Interviewer: An arginine stands out on a strand at this site, its positive charge close to a row of greasy side chains. What protein is this?

Designer: The bacterial protein HxcR, a putative type II secretion component, here facing an 88-residue minibinder. Every structure and outcome we discuss comes from computer prediction, with nothing measured in an assay.

Interviewer: The target sequence is: MLATLHTNDAVSAVNRLIDMGVEPFLLASSMLGVLAQRLVRRLCNQCKEEDPTAPGTWRPVGCPACNQTGYSGRTGIHELFCIDDDIRTLIHQGAGEQALRASAAKAGMFSLREDGERWIRSGATAPEEILRVTRDA

The binder starts as: RSIEEILEEIRDSLRGSDYYEPLLDIFRELSEGEVPPVVLDDEDDEEEEERIIKEIIKKRGSPIVIVEEIDDDDDDGDLIIIILRRRR

Predicted complex (target, then binder):
């Protein structure tokens, strides 16, 4: 049996539940939202360097404050999929993940990767951390 | 760890984003529930987890927290949280 609750993000969880045998009308009438979280490491503020090969991004280096790892602490990236009336209609119609994601994006949802890009731009984490946890995109 | 601790960490991560106010509304609905959310840690019991999730959804109106560790990483911060409407 290969069926598992493997979902990489909040939007895919809806179709995963349908694949598991949950009736679409039950999901549409009972779900308020789905939140996905991944953790990425924070760059060490004592030693991080701007990456000369990718201006505007930062990379880990390593120093005594971070035990030579280049990282200190963690932060979360999130995807919050709000089930609004448009999404409920799409679920009733059996819409695929692409349609659900398009509707959610139109309503202002950030994907996990898009949320992570904000942390890259602020220098809070490195691009490789975002890629590591969002690889299937 | 408890659902409240998880939500507190998420709140801090979301400060200053467009998700903050909608998430506070969801947290408020969760905190008004008298039935605690179910937290699943599924490294070894995929079939049992599936069965439990299906039963909770069929009962309707119980909030669920589904915690999924996606890799062999011992990081307990990878989560999928499914939030359900409470029904009378």
């Amino acid at each position: 049996m290969l069926a598992t609750l493997h979902t990489n993000d909040a939007v895919s969880a809806v179709n995963r539940l349908i694949d598991m045998g949950v009736e679409p009308f039950l999901l549409a009438s009972s779900m308020l939202g789905v939140l996905a979280q991944r953790l990425v490491r924070r760059l060490c503020n004592q030693c991080k360097e701007e990456d000369p090969t990718a201006p505007g991004t930062w990379r880990p280096v390593g120093c005594p404050a971070c035990n030579q790892t280049g990282y200190s602490g963690r932060t979360g990236i999130h995807e919050l999929f709000c089930i609004d009336d448009d999404i409920r209609t799409l679920i009733h119609q059996g819409a695929g993940e692409q349609a659900l994601r398009a509707s959610a994006a139109k309503a202002g949802m950030f994907s996990l990767r898009e949320d992570g890009e904000r942390w890259i731009r602020s220098g809070a984490t490195a691009p490789e951390e975002i890629l590591r946890v969002t690889r299937d995109a | 760890r408890s659902i409240e601790e998880i939500l507190e960490e998420i709140r801090d991560s979301l400060r200053g984003s467009d998700y903050y106010e909608p998430l506070l509304d969801i947290f408020r609905e969760l905190s008004e529930g008298e039935v605690p959310p179910v937290v699943l840690d599924d490294e070894d019991d995929e079939e049992e987890e599936e069965r439990i999730i299906k039963e909770i959804i069929k009962k309707r109106g119980s909030p669920i927290v589904i915690v999924e560790e996606i890799d062999d990483d011992d990081d307990d911060g990878d989560l999928i949280i499914i939030i359900l409407r409470r029904r009378r």

Each candidate is compared with the template, the best design so far. What about glycine in place of Ile26 in the binder's second helix, with lysine in place of Leu79 and leucine in place of Ile81 in its second strand?

Designer: That is predicted to be damaging. The original residues pack against the target's Leu80, Gln37 and Leu35, respectively. The candidate has no reliable placement, so the contacts cannot tell us which replacement is responsible.

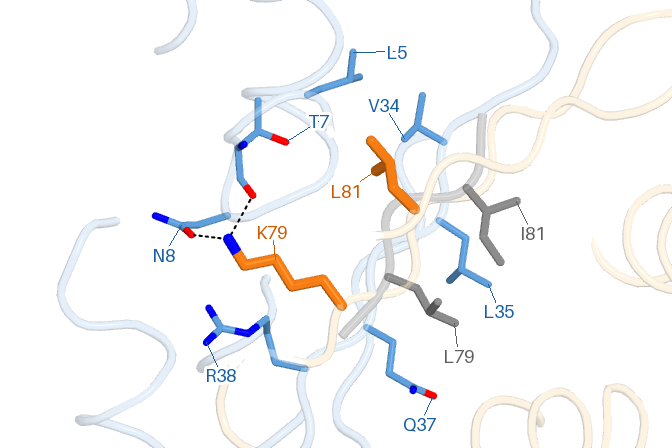
Leucine in place of Ile81 and lysine in place of Leu79 near target Leu35 and Gln37, with old side chains gray, new ones orange and target residues blue. Dashes in these pictures mark polar contacts in a single prediction; the discussion ignores those that don't recur across predictions.

Interviewer: And asparagine in place of Ser17, in a binder loop?

Designer: It is predicted to be advantageous and becomes the template. Serine grazes the target's Arg118, while asparagine grazes its Phe110. The binder shifts, and its Tyr19 leaves target Glu79 and Leu80 for Ala107 and Cys82, hydrogen-bonding to the latter's backbone. The benefit may come from this repositioning.

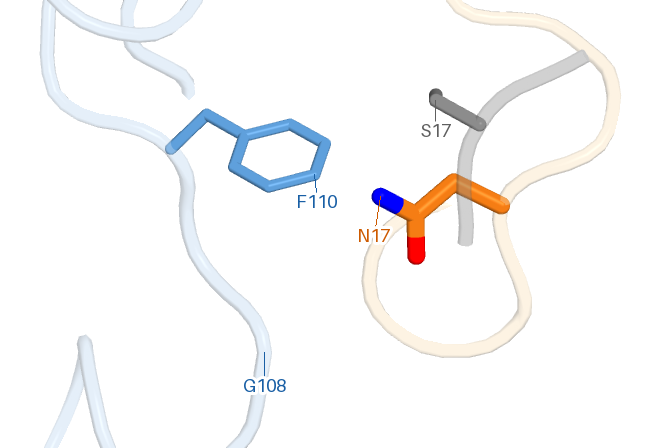
Asparagine in place of Ser17 near target Gly108 and Phe110, with the old binder laid onto the new pose.

Interviewer: How about methionine in place of Ile57 in the third helix, tyrosine in place of Glu68 in the first strand, and leucine in place of Ile83?

Designer: The combination is predicted to be advantageous, and all three carry forward. Methionine trades target Val22 for Leu26, Leu27 and Ser30, a largely greasy patch that may suit its flexible chain. Tyrosine gives up a hydrogen bond to target Leu5 but packs on both Leu5 and Ala3. Leucine keeps the second strand's backbone bonds to target Leu32 and Gly33. The credit cannot be divided.

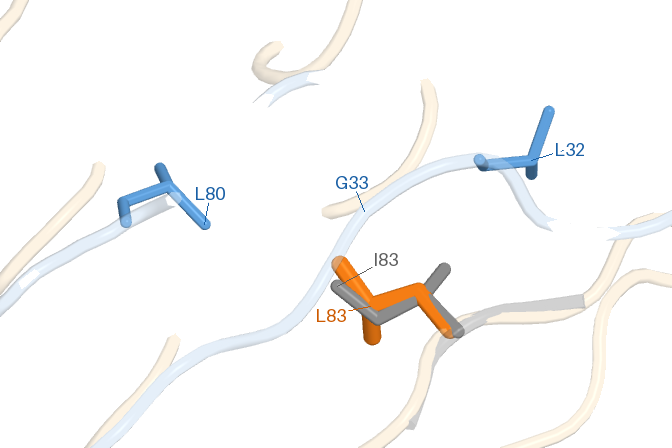
Leucine in place of Ile83, with target Leu32, Gly33 and Leu80.

Interviewer: What does phenylalanine in place of Ile80 do, on that same strand?

Designer: The replacement is predicted to be damaging. Isoleucine fits against target Leu5, Thr7 and Ala36; the ring loses Leu5 and meets Asp9. Both side chains are hydrophobic, so shape probably matters here.

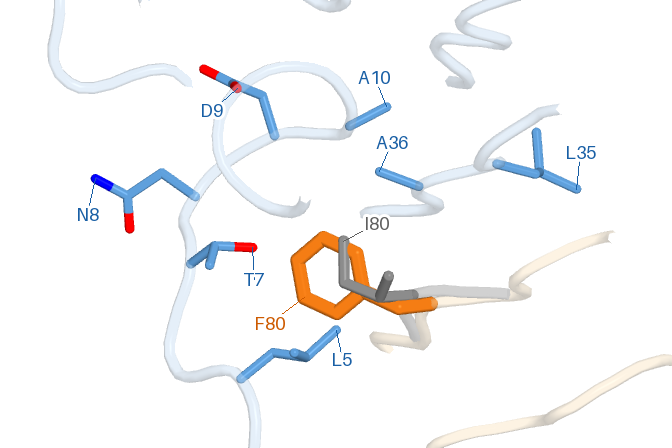
Phenylalanine in place of Ile80, with target Leu5, Thr7, Asp9 and Ala36.

Interviewer: Take tyrosine in place of Lys54 in the third helix, histidine in place of Ile70 in the first strand, and leucine in place of Gly77 in a loop.

Designer: Together they are predicted to be damaging. Tyrosine packs on target Val22 and Leu26 but cannot supply lysine's salt bridge to Glu23. Histidine loses isoleucine's packing on target Arg38, while leucine preserves the backbone bond to Gln37. Either loss could contribute.

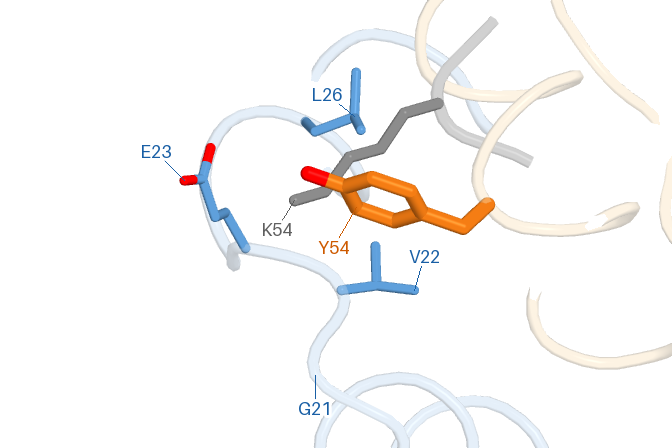
Tyrosine in place of Lys54, with target Val22, Glu23 and Leu26.

Interviewer: And threonine in place of Val39, in a loop?

Designer: That is predicted to be tolerated, leaving the template unchanged. Valine only brushes target Met1, and the similarly sized threonine rests on Leu2. Binder Asp72 gains a salt bridge to target Arg38, without evident benefit.

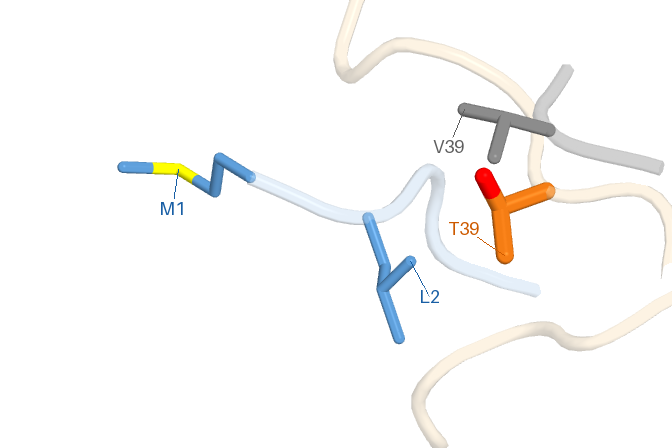
Threonine in place of Val39, with target Met1 and Leu2.

Interviewer: What about asparagine in place of Asp72 itself?

Designer: This too is predicted to be tolerated, but is not adopted. The loop aspartate has no lasting target contact in the template, and asparagine just skims target Arg38. The charge seems dispensable.

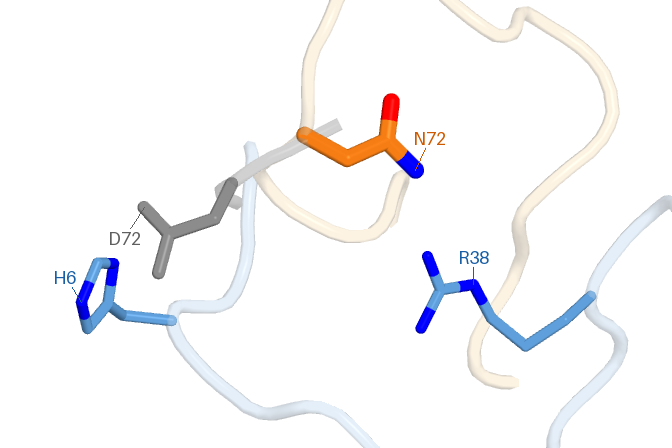
Asparagine in place of Asp72, with target His6 and Arg38.

Interviewer: How does the binder take glycine in place of Glu50 in the third helix, with proline in place of Arg85 in its tail?

Designer: The pair is predicted to be tolerated, with no gain, so the template stays. Glycine loses glutamate's packing on target Gly21, which binder Lys54 picks up. Proline, lacking an amide hydrogen, loses the backbone bond to target Ser30 but packs on Ser30 and Leu32. These exchanges may balance.

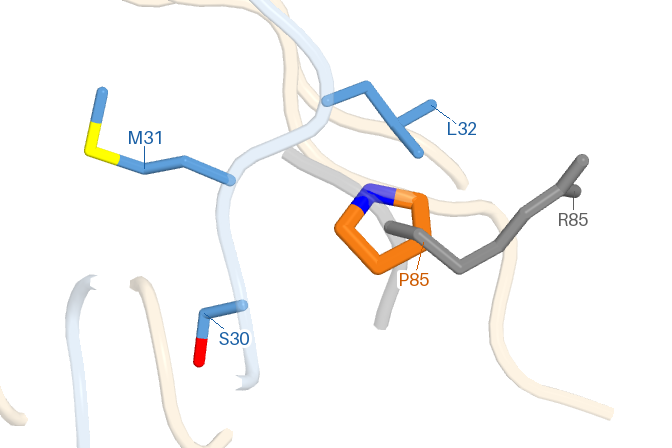
Proline in place of Arg85, with target Ser30, Met31 and Leu32.

Interviewer: Consider valine in place of Leu14 in the first helix, phenylalanine in place of Leu23 in the second, and leucine in place of Ile80.

Designer: This candidate is predicted to be damaging. Valine loses a faint contact with target Leu80, and phenylalanine leaves target Leu32 and Leu80 for Ile83 and Asp84. The new leucine leaves target Leu5 and Thr7 for Ala13 and Val34. Binder Glu69 also loses its backbone bonds to target Ala3 and Leu5, so the trouble may be widespread.

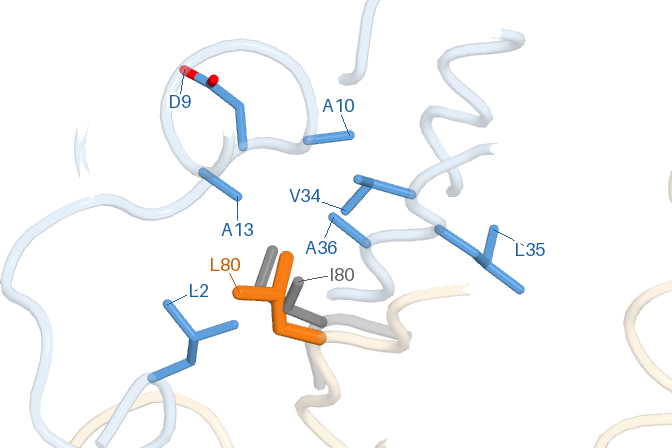
Leucine in place of Ile80, with target Ala13, Val34 and Ala36.

Interviewer: And phenylalanine in place of Val67, in the first strand?

Designer: It is predicted to be severely damaging. Valine packs on target Leu2, whereas the ring finds no stable partner, and binder Glu69 loses its backbone bond to target Ala3. The extra bulk probably disturbs the pairing.

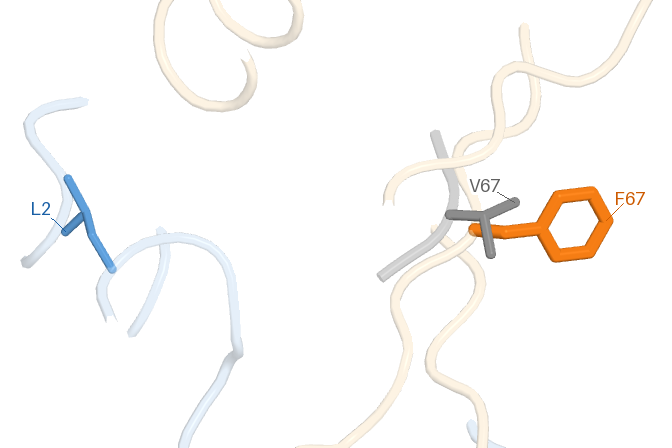
Phenylalanine in place of Val67, with target Leu2.

Interviewer: What of isoleucine in place of Leu14, valine in place of Asp42 in a loop, and lysine in place of Leu83?

Designer: The set is predicted to be very damaging. Position 14 still only grazes target Leu80, and valine loses aspartate's packing on target Met1. Lysine keeps the backbone bonds but brings a charge beside the target's greasy Leu32, and the binder shifts. That charge is a plausible cause, though it is not isolated.

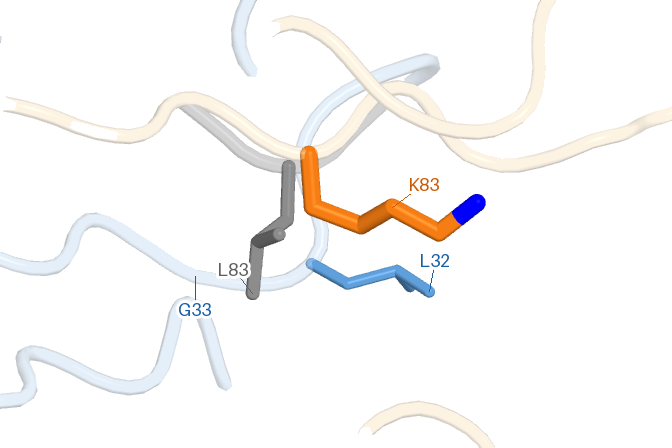
Lysine in place of Leu83, with target Leu32 and Gly33.

Interviewer: Suppose we have lysine in place of Ile10 in the first helix, with valine in place of Asn17 and glutamine in place of Leu40 in loops.

Designer: That is predicted to be strongly damaging, and no dependable binding arrangement emerges. Both loop residues originally touch the target lightly, while Ile10 packs on its Leu35 and His78. A charge may be unwelcome there, but any of the three could matter.

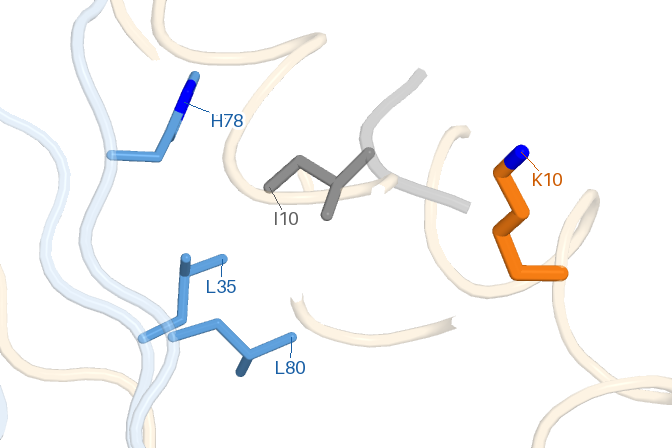
Lysine in place of Ile10 near target Leu35, His78 and Leu80, with the candidate laid onto the template's pose.

Interviewer: What about isoleucine in place of Leu14 together with glycine in place of Glu50?

Designer: This pairing is predicted to be advantageous and forms the new template. Isoleucine now packs against target Leu80, which leucine only skims. Glycine gives up packing on target Gly21, while binder Lys54 gains Val22. Closer hydrophobic contact may help, though neither replacement appears alone.

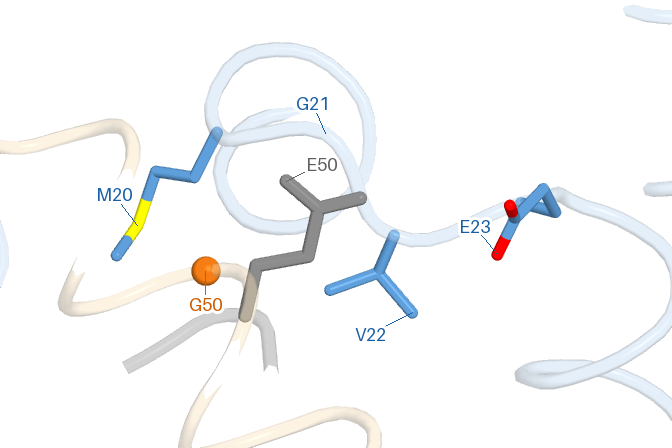
Glycine in place of Glu50, with target Met20, Gly21 and Val22.

Interviewer: And alanine in place of Arg1 at the binder's start, with histidine in place of Phe27 in the second helix?

Designer: They are predicted to be damaging. Arginine's light touch on target Gln37 disappears, as does phenylalanine's packing on target Leu80. Losing that greasy contact to a more polar ring seems the likelier cause.

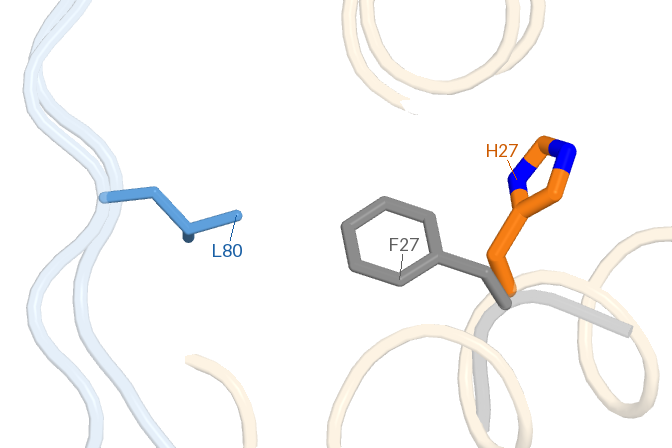
Histidine in place of Phe27, with target Leu80.

Interviewer: How do tyrosine in place of Leu79 and leucine in place of Ile82 fare, in the second strand?

Designer: They are predicted to be advantageous, and both join the template. Tyrosine keeps the backbone bond to target Gln37 and adds packing on Leu2. Leucine retains target Leu17 and exchanges Met31 for Val34. Together they may cover the hydrophobic surface better.

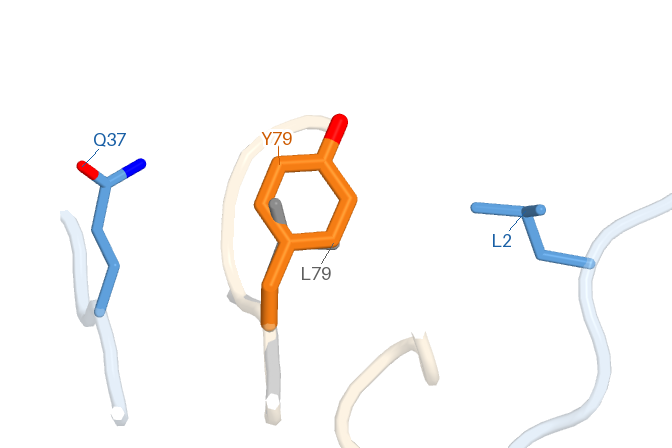
Tyrosine in place of Leu79, with target Leu2 and Gln37.

Interviewer: And asparagine in place of Asp78, on the same strand?

Designer: It is predicted to be tolerated, and the template keeps aspartate. The salt bridge to target Arg38 becomes a hydrogen bond, while packing on Arg38 and the bond to Leu39's backbone survive. A neutral polar partner appears sufficient.

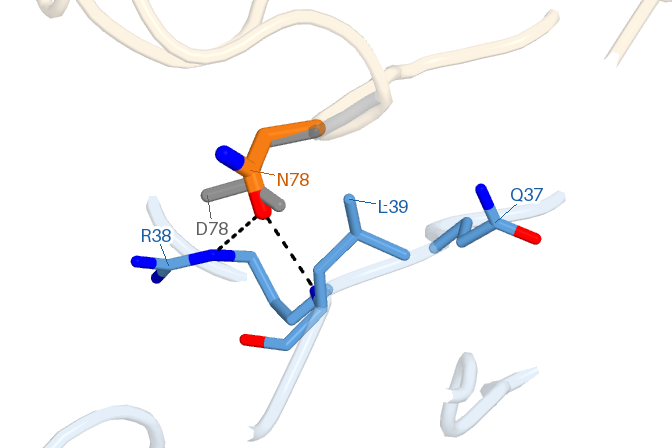
Asparagine in place of Asp78, with target Gln37, Arg38 and Leu39.

Interviewer: Which design is best overall?

Designer: The template carrying Ile14, Asn17, Gly50, Met57, Tyr68, Tyr79, Leu82 and Leu83. It is predicted to be far better than the start, with a confidently modelled interface.

Its sequence is: RSIEEILEEIRDSIRGNDYYEPLLDIFRELSEGEVPPVVLDDEDDEEEEGRIIKEIMKKRGSPIVIVYEIDDDDDDGDYIILLLRRRR

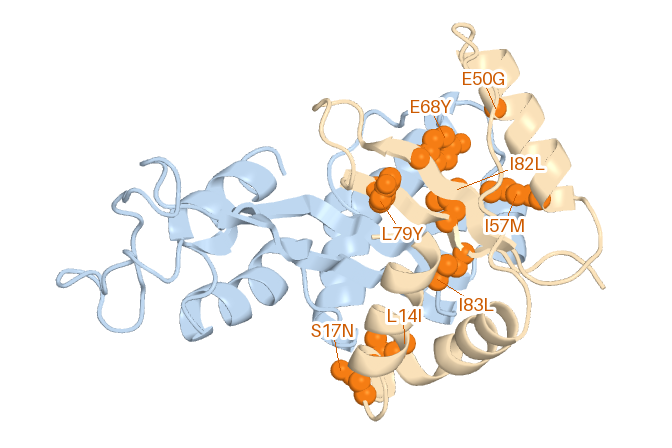
The final complex, with the target pale blue, the binder pale orange and side chains that differ from the start as orange spheres.

Interviewer: So what does this target want from a binder?

Designer: The predictions favor backbone pairing along two stretches: binder Glu69 and Asp71 with target Ala3 and Leu5, and binder Tyr79, Ile81 and Leu83 with the target strand from Leu32 to Gln37. They favor valine at binder position 67 and isoleucine at 80, where phenylalanine fares worse.

Mostly on the evidence of combined replacements, they also favor hydrophobic side chains at binder positions 10, 14, 23 and 27 around target Leu35 and Leu80, and at 57 against target Leu26, with Lys54 facing target Glu23. Near target Arg38, either Asp72 or Asp78 can be neutral and polar. The things to avoid appear to be charges on the greasy patches, weaker coverage of target Leu80, and bulk that unsettles the paired strands.